Designing a minibinder against Cas2

The binder's sheet covers a helix rich in lysine and arginine, along with nearby loop and strand residues, on the bacterial CRISPR-associated endoribonuclease Cas2. All structures and outcomes here are a model's predictions, plausible but untested by experiment.

Target sequence: MRVLVMFDLPVVTKRERRTATKFRKYLLNEGYVMLQYSIYYRICNGYDMAKKFSYQIENHVPEKGSVRMLTLTEKQFSEMRLLVGDPLPNEEKVKSDNLTVF

Starting binder, 77 residues: MEELLEFLKEKLEKAFPEYEPITGSVDDDLFFEYHFINKKGEKLITQVAYDEKKDPPTLLITVYDEYGRILDVLEVQ

Each mutant is made from, and compared with, the baseline: the best binder so far.

1. Q: Binder Phe31 rests against target Arg18, Thr21 and Lys22. What does Phe31Glu do? A: Computed binding holds level, and the baseline stays. The binder shifts, and Glu31 forms a salt bridge with Arg18 but leaves the other two residues. Charge pairing probably offsets lost packing.

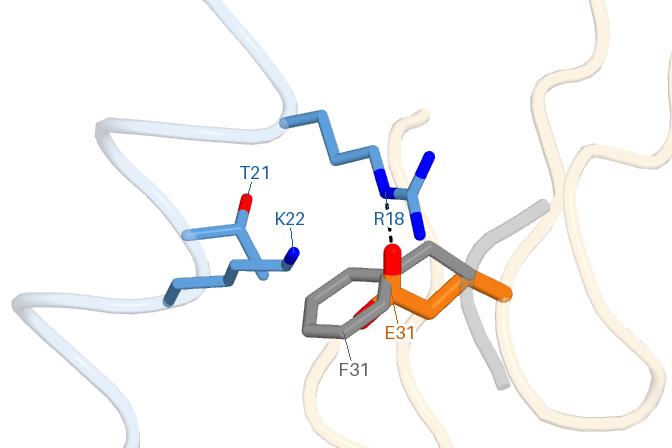
Phe31Glu, with the old side chain gray, the new one orange, and target Arg18, Thr21 and Lys22 blue. The close-ups each come from a single predicted structure, whose polar contacts are dashed; the text goes by what most predictions agree on, which may be fewer bonds.

2. Q: Leu74, on binder strand 5, only grazes target Thr100. How does Leu74Phe fare? A: Computed binding is essentially unchanged, so leucine stays. The ring finds no lasting partner, and some packing elsewhere on the target's C-terminal tail disappears.

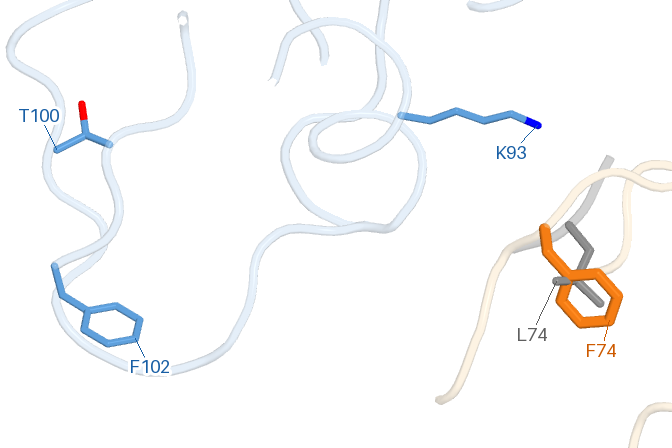
Leu74Phe with target Lys93, Thr100 and Phe102.

3. Q: Binder Ala49, on strand 3, scarcely reaches target Thr21 and Lys25, while binder Glu75 lies near target Glu91. What about Ala49Leu with Glu75Asn? A: Computed binding goes up, making this the baseline. Leu49 packs against Thr21 and Lys25, Asn75 meets target Leu28, and binder Asp51 and Thr58 gain polar contacts with Lys25. Filling a gap or easing charge repulsion could each be responsible.

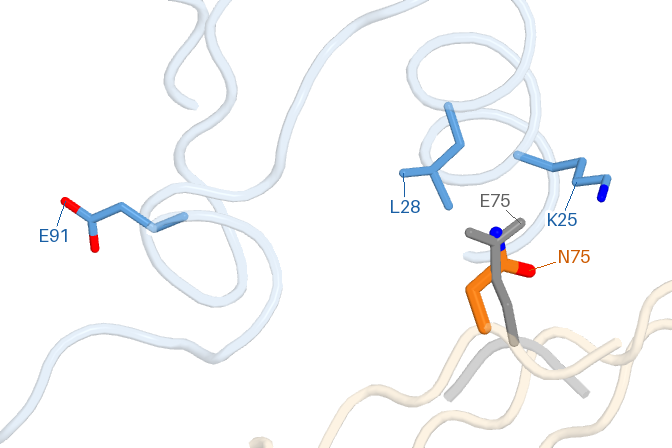
Glu75Asn with target Lys25, Leu28 and Glu91.

4. Q: In the binder, loop residue Asp29 has no regular partner, Phe31 covers target Arg18, Thr21 and Lys22, and Asn75 touches target Leu28. What follows from Asp29Glu, Phe31Ile and Asn75Glu? A: The combination is computed to be unfavorable and is dropped. Glu29 pairs with Lys22, but Ile31 loses Thr21, Glu75 only skims Leu28, and binder Thr58 loses its hydrogen bond. These losses may outweigh the new salt bridge.

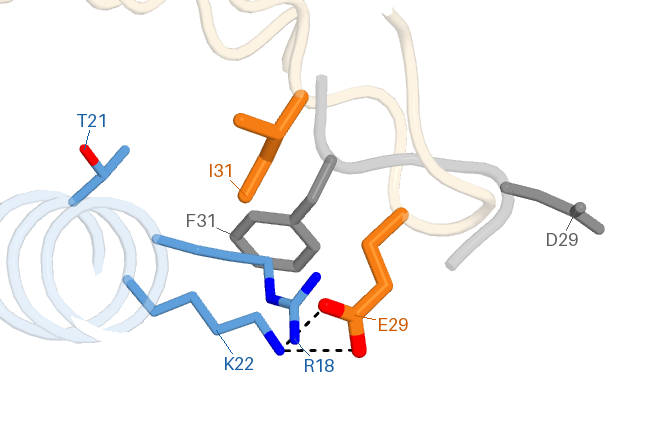
Phe31Ile and Asp29Glu with target Arg18, Thr21 and Lys22.

5. Q: Binder Asp27 and Ile45 lean on target Lys14 and Arg17, respectively. What happens with Asp27Val and Ile45Ala? A: Computed binding goes down sharply, and the baseline stands. The mutant cannot be placed reliably, so its contacts are unknown. Removing an acid beside a basic helix, or shrinking a packing residue, could be the cause.

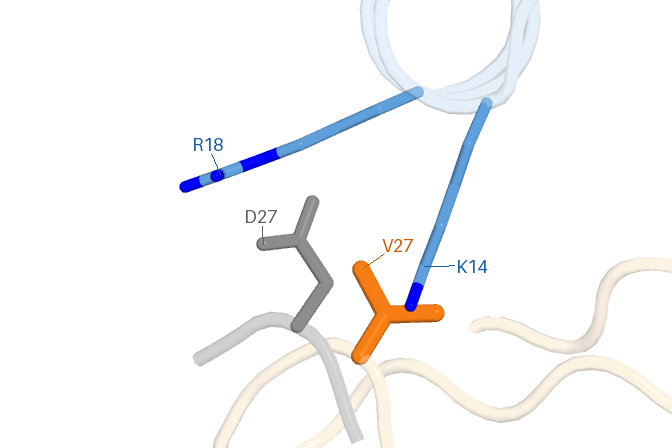
Asp27Val, overlaid on the baseline pose, with target Lys14 and Arg18.

6. Q: Binder Phe31, on strand 2, still covers target Arg18, Thr21 and Lys22. What does Phe31Ile do alone? A: It is computed to be about neutral and is not kept. Ile31 holds Arg18 and Lys22, and binder Asp29 gains a salt bridge to Lys22, perhaps compensating for losing Thr21. This mutation alone therefore seems not to explain mutant 4.

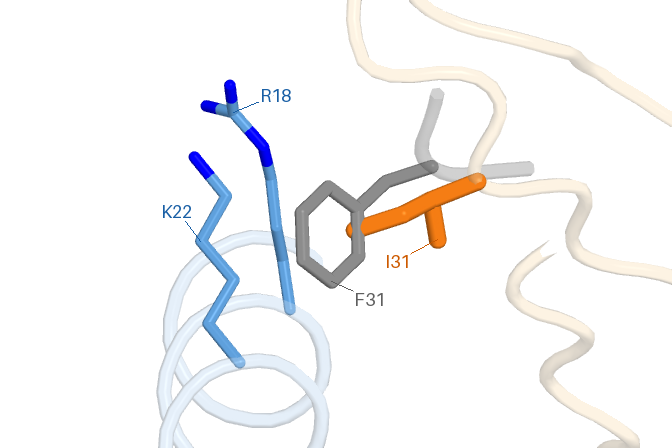
Phe31Ile, with the old binder overlaid on the new pose, beside target Arg18 and Lys22.

7. Q: Binder Leu74 now makes no consistent contact. Does Leu74Arg matter? A: It is computed to be favorable and enters the baseline. Arg74 hydrogen-bonds to the backbone of target Lys93 and Leu99 and lies against Leu99, while the binder's helix gains contacts with target Asn98 and Phe102. Arginine probably secures the tail through hydrogen-bond donors that leucine and phenylalanine side chains lack.

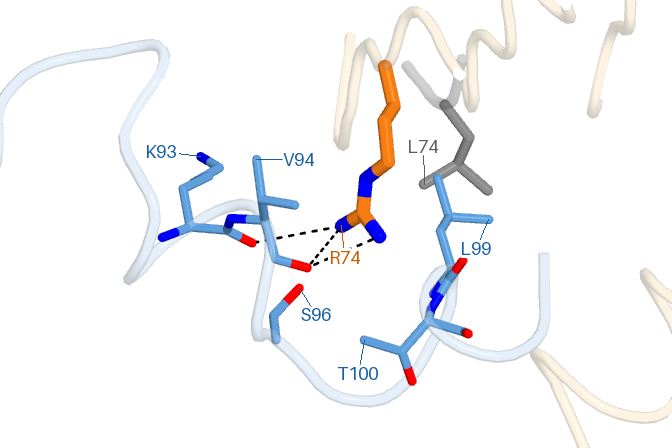
Leu74Arg with target Lys93, Val94, Ser96, Leu99 and Thr100.

8. Q: Binder Lys11, in the helix, contacts target Phe102 and the Val101 backbone. Binder Asp51 pairs with target Lys25, and binder Asn75 touches target Leu28. How do Lys11Ile, Asp51Arg and Asn75His fare? A: Computed binding goes down steeply, and none is kept. His75 retains Leu28 and hydrogen-bonds to Lys25, but Ile11 loses the tail and Arg51 brings positive charge against Lys25. Lost helix contacts and the broken salt bridge are both plausible causes.

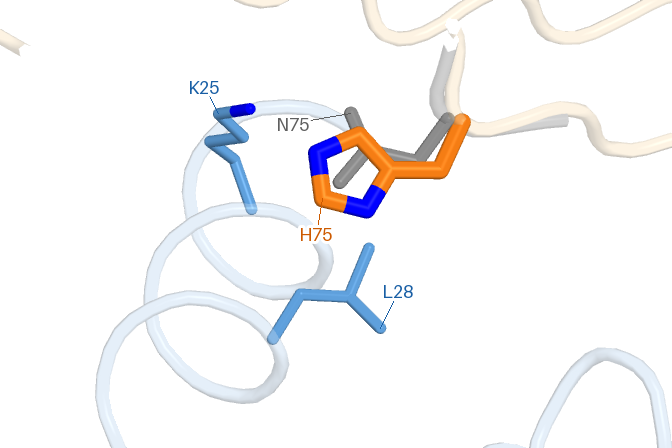
Asn75His with target Lys25 and Leu28.

9. Q: Binder Tyr64 lies against target Val11 and Arg17, and binder Arg74 holds the tail's backbone. What about Tyr64Ile with Arg74Gln? A: The pair is computed to be strongly unfavorable and is discarded. Ile64 keeps both partners, but Gln74 and binder Lys11 and Leu12 lose their tail contacts. Glutamine may be too short to replace arginine, though a cost from Ile64 cannot be excluded.

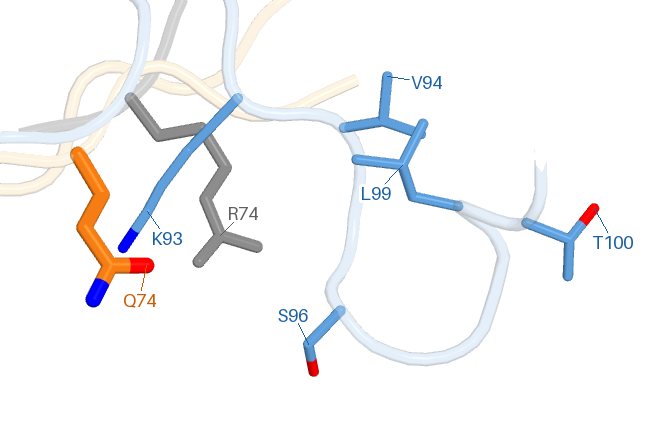
Arg74Gln with target Lys93, Val94, Ser96, Leu99 and Thr100.

10. Q: Thr62, on binder strand 4, brushes target Thr21 and Arg24. What does Thr62Val change? A: Computed binding hardly moves, and threonine stays. The similarly shaped valine makes the same light contacts, suggesting that the hydroxyl contributes little.

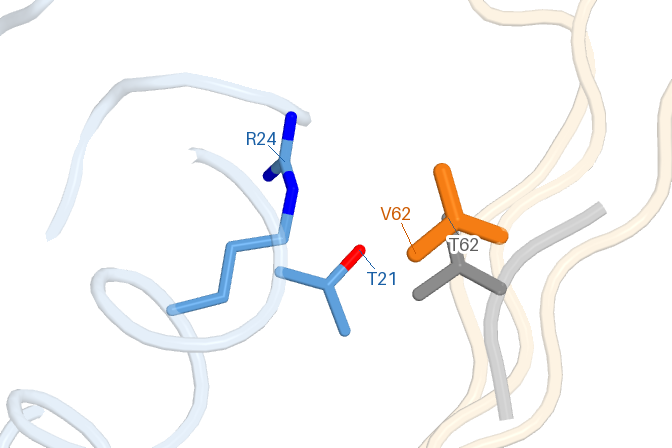
Thr62Val with target Thr21 and Arg24.

11. Q: In the binder, Pro21 lacks a stable partner, Gln47 touches target Arg17 and hydrogen-bonds to target Thr21, and Asn75 meets target Leu28. What comes of Pro21Phe, Gln47Val and Asn75Glu? A: Computed binding goes up, and all three join the baseline. Phe21 also lacks a partner, Val47 keeps Arg17, and Glu75 forms a salt bridge with target Lys25, which it lacks in mutant 4. That bridge may help, as may the strand preferences of phenylalanine and valine, but their effects cannot be separated.

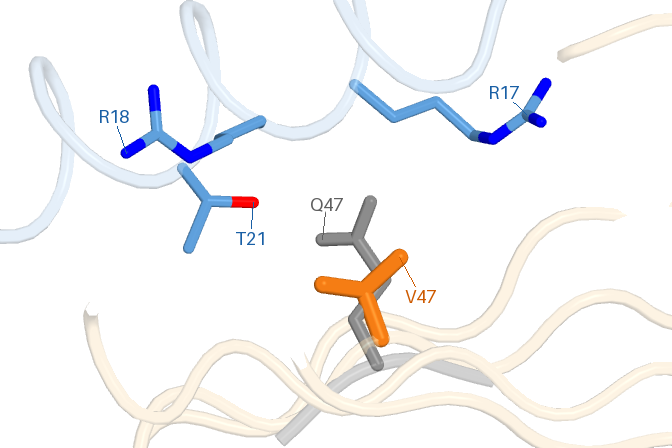
Gln47Val with target Arg17, Arg18 and Thr21.

12. Q: Binder Leu71 makes a backbone hydrogen bond to target Tyr37, and binder Val73 nestles among target Arg24, Met34 and Tyr37. How about Leu71Phe with Val73Ile? A: Computed binding goes down, so neither stays. The contacts persist and do not explain the drop; the extra bulk may simply fit less well.

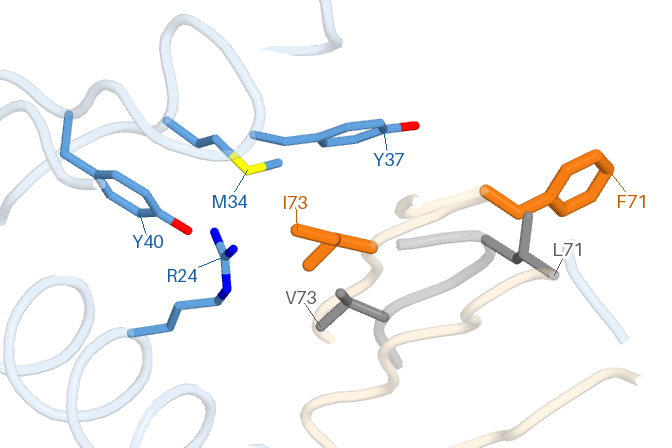
Val73Ile and Leu71Phe with target Arg24, Met34, Tyr37 and Tyr40.

13. Q: Binder Asp29 now pairs with target Arg18 and Lys22, while binder Ile45 touches target Arg17. What do Asp29Trp and Ile45Asn do? A: Together they are computed to be unfavorable, and the baseline remains. Trp29 touches both partners but cannot form salt bridges, Asn45 only grazes Arg17, and binder Val47 loses that arginine. Reduced charge pairing and looser packing may both contribute.

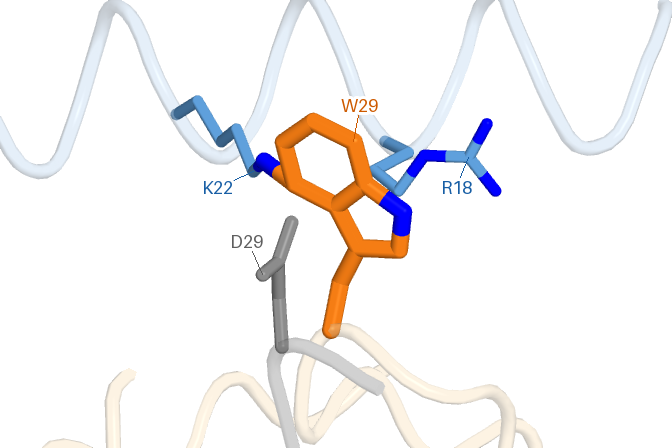
Asp29Trp with target Arg18 and Lys22.

14. Q: Binder Asp51 forms a salt bridge with target Lys25, and binder Asp72 just reaches target Tyr37. What follows from Asp51Leu and Asp72Met? A: Computed binding goes down greatly, and both are dropped. No dependable placement emerges. As in mutant 8, losing Asp51 is a suspect, but neither mutant isolates it.

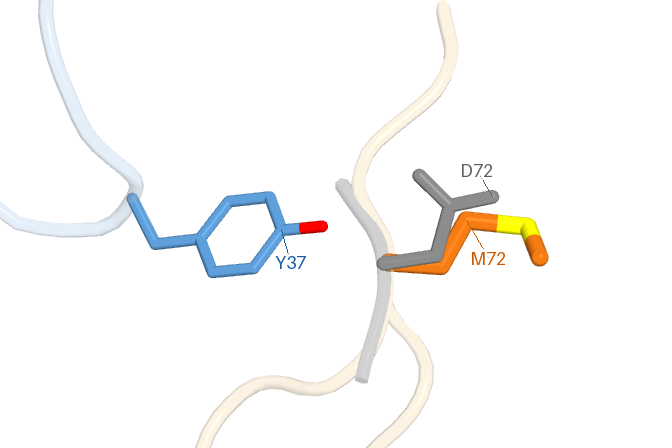
Asp72Met, overlaid on the baseline pose, with target Tyr37.

15. Q: Binder Glu33 touches target Lys14 and pairs with target Arg17, while Ile70, in a binder loop, rests on target Tyr37. How do Glu33Ile and Ile70Lys fare? A: This mutant is computed to be highly unfavorable and is set aside. Its position on the target is uncertain. Removing an acid and adding a lysine plausibly suits this positive surface poorly.

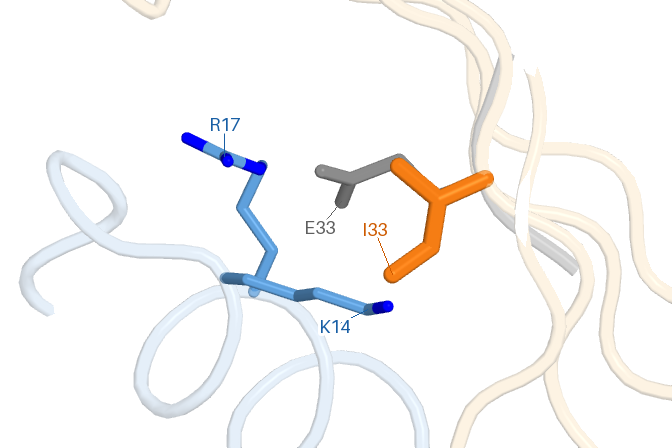
Glu33Ile, overlaid on the baseline pose, with target Lys14 and Arg17.

16. Q: In the binder, Phe21 has no lasting contact, Phe31 covers target Arg18 and Thr21, and Thr62 skims target Arg24. What about Phe21Tyr, Phe31Ile and Thr62Val? A: Computed binding stays about the same, and the baseline is retained. Tyr21 finds no partner, Ile31 trades Thr21 for target Lys22, and Val62 makes only light contact, consistent with the tolerance seen in mutants 6 and 10.

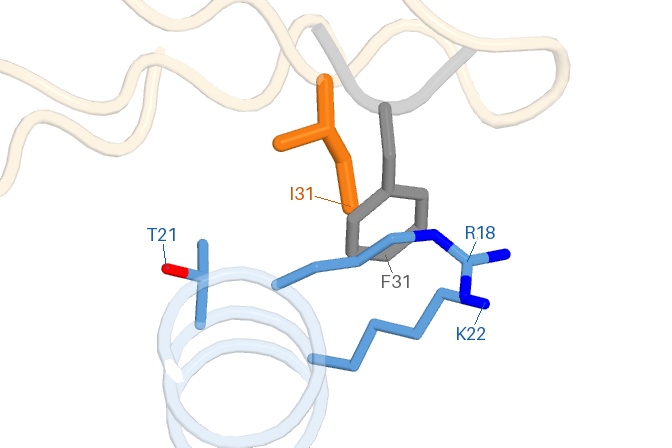
Phe31Ile with target Arg18, Thr21 and Lys22.

The best design is mutant 11, with computed binding far above the start. It carries Pro21Phe, Gln47Val, Ala49Leu and Leu74Arg, with position 75 back to glutamate.

Final sequence: MEELLEFLKEKLEKAFPEYEFITGSVDDDLFFEYHFINKKGEKLITVVLYDEKKDPPTLLITVYDEYGRILDVREVQ

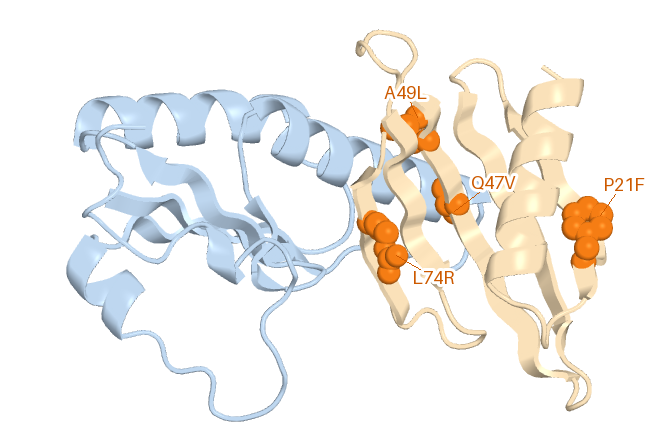
The final complex, with the target pale blue, the binder pale orange, and side chains that differ from the start as orange spheres.

The predictions favor a sheet that offers acids to the target's basic helix: binder Asp27 and Asp29 for Arg18, Asp29 also for Lys22, Glu33 for Arg17, and Asp51 and Glu75 for Lys25. Between these, they favor nonpolar or aromatic packing, with binder Ile45, Val47 and Tyr64 against target Arg17, and binder Leu49 and Leu60 around target Lys25. Binder Ile70, Val73 and the Leu71 backbone hold target Tyr37. Arginine at binder position 74 is the only gain shown by a single mutation, although its tail contacts are not among the final model's steady ones.

Binder positions 31 and 62 tolerate the replacements tested alone. On evidence from combined mutations, the predictions disfavor removing interface acids, shrinking Ile45 or making it polar, giving up Arg74, and adding bulk at positions 71 and 73 together.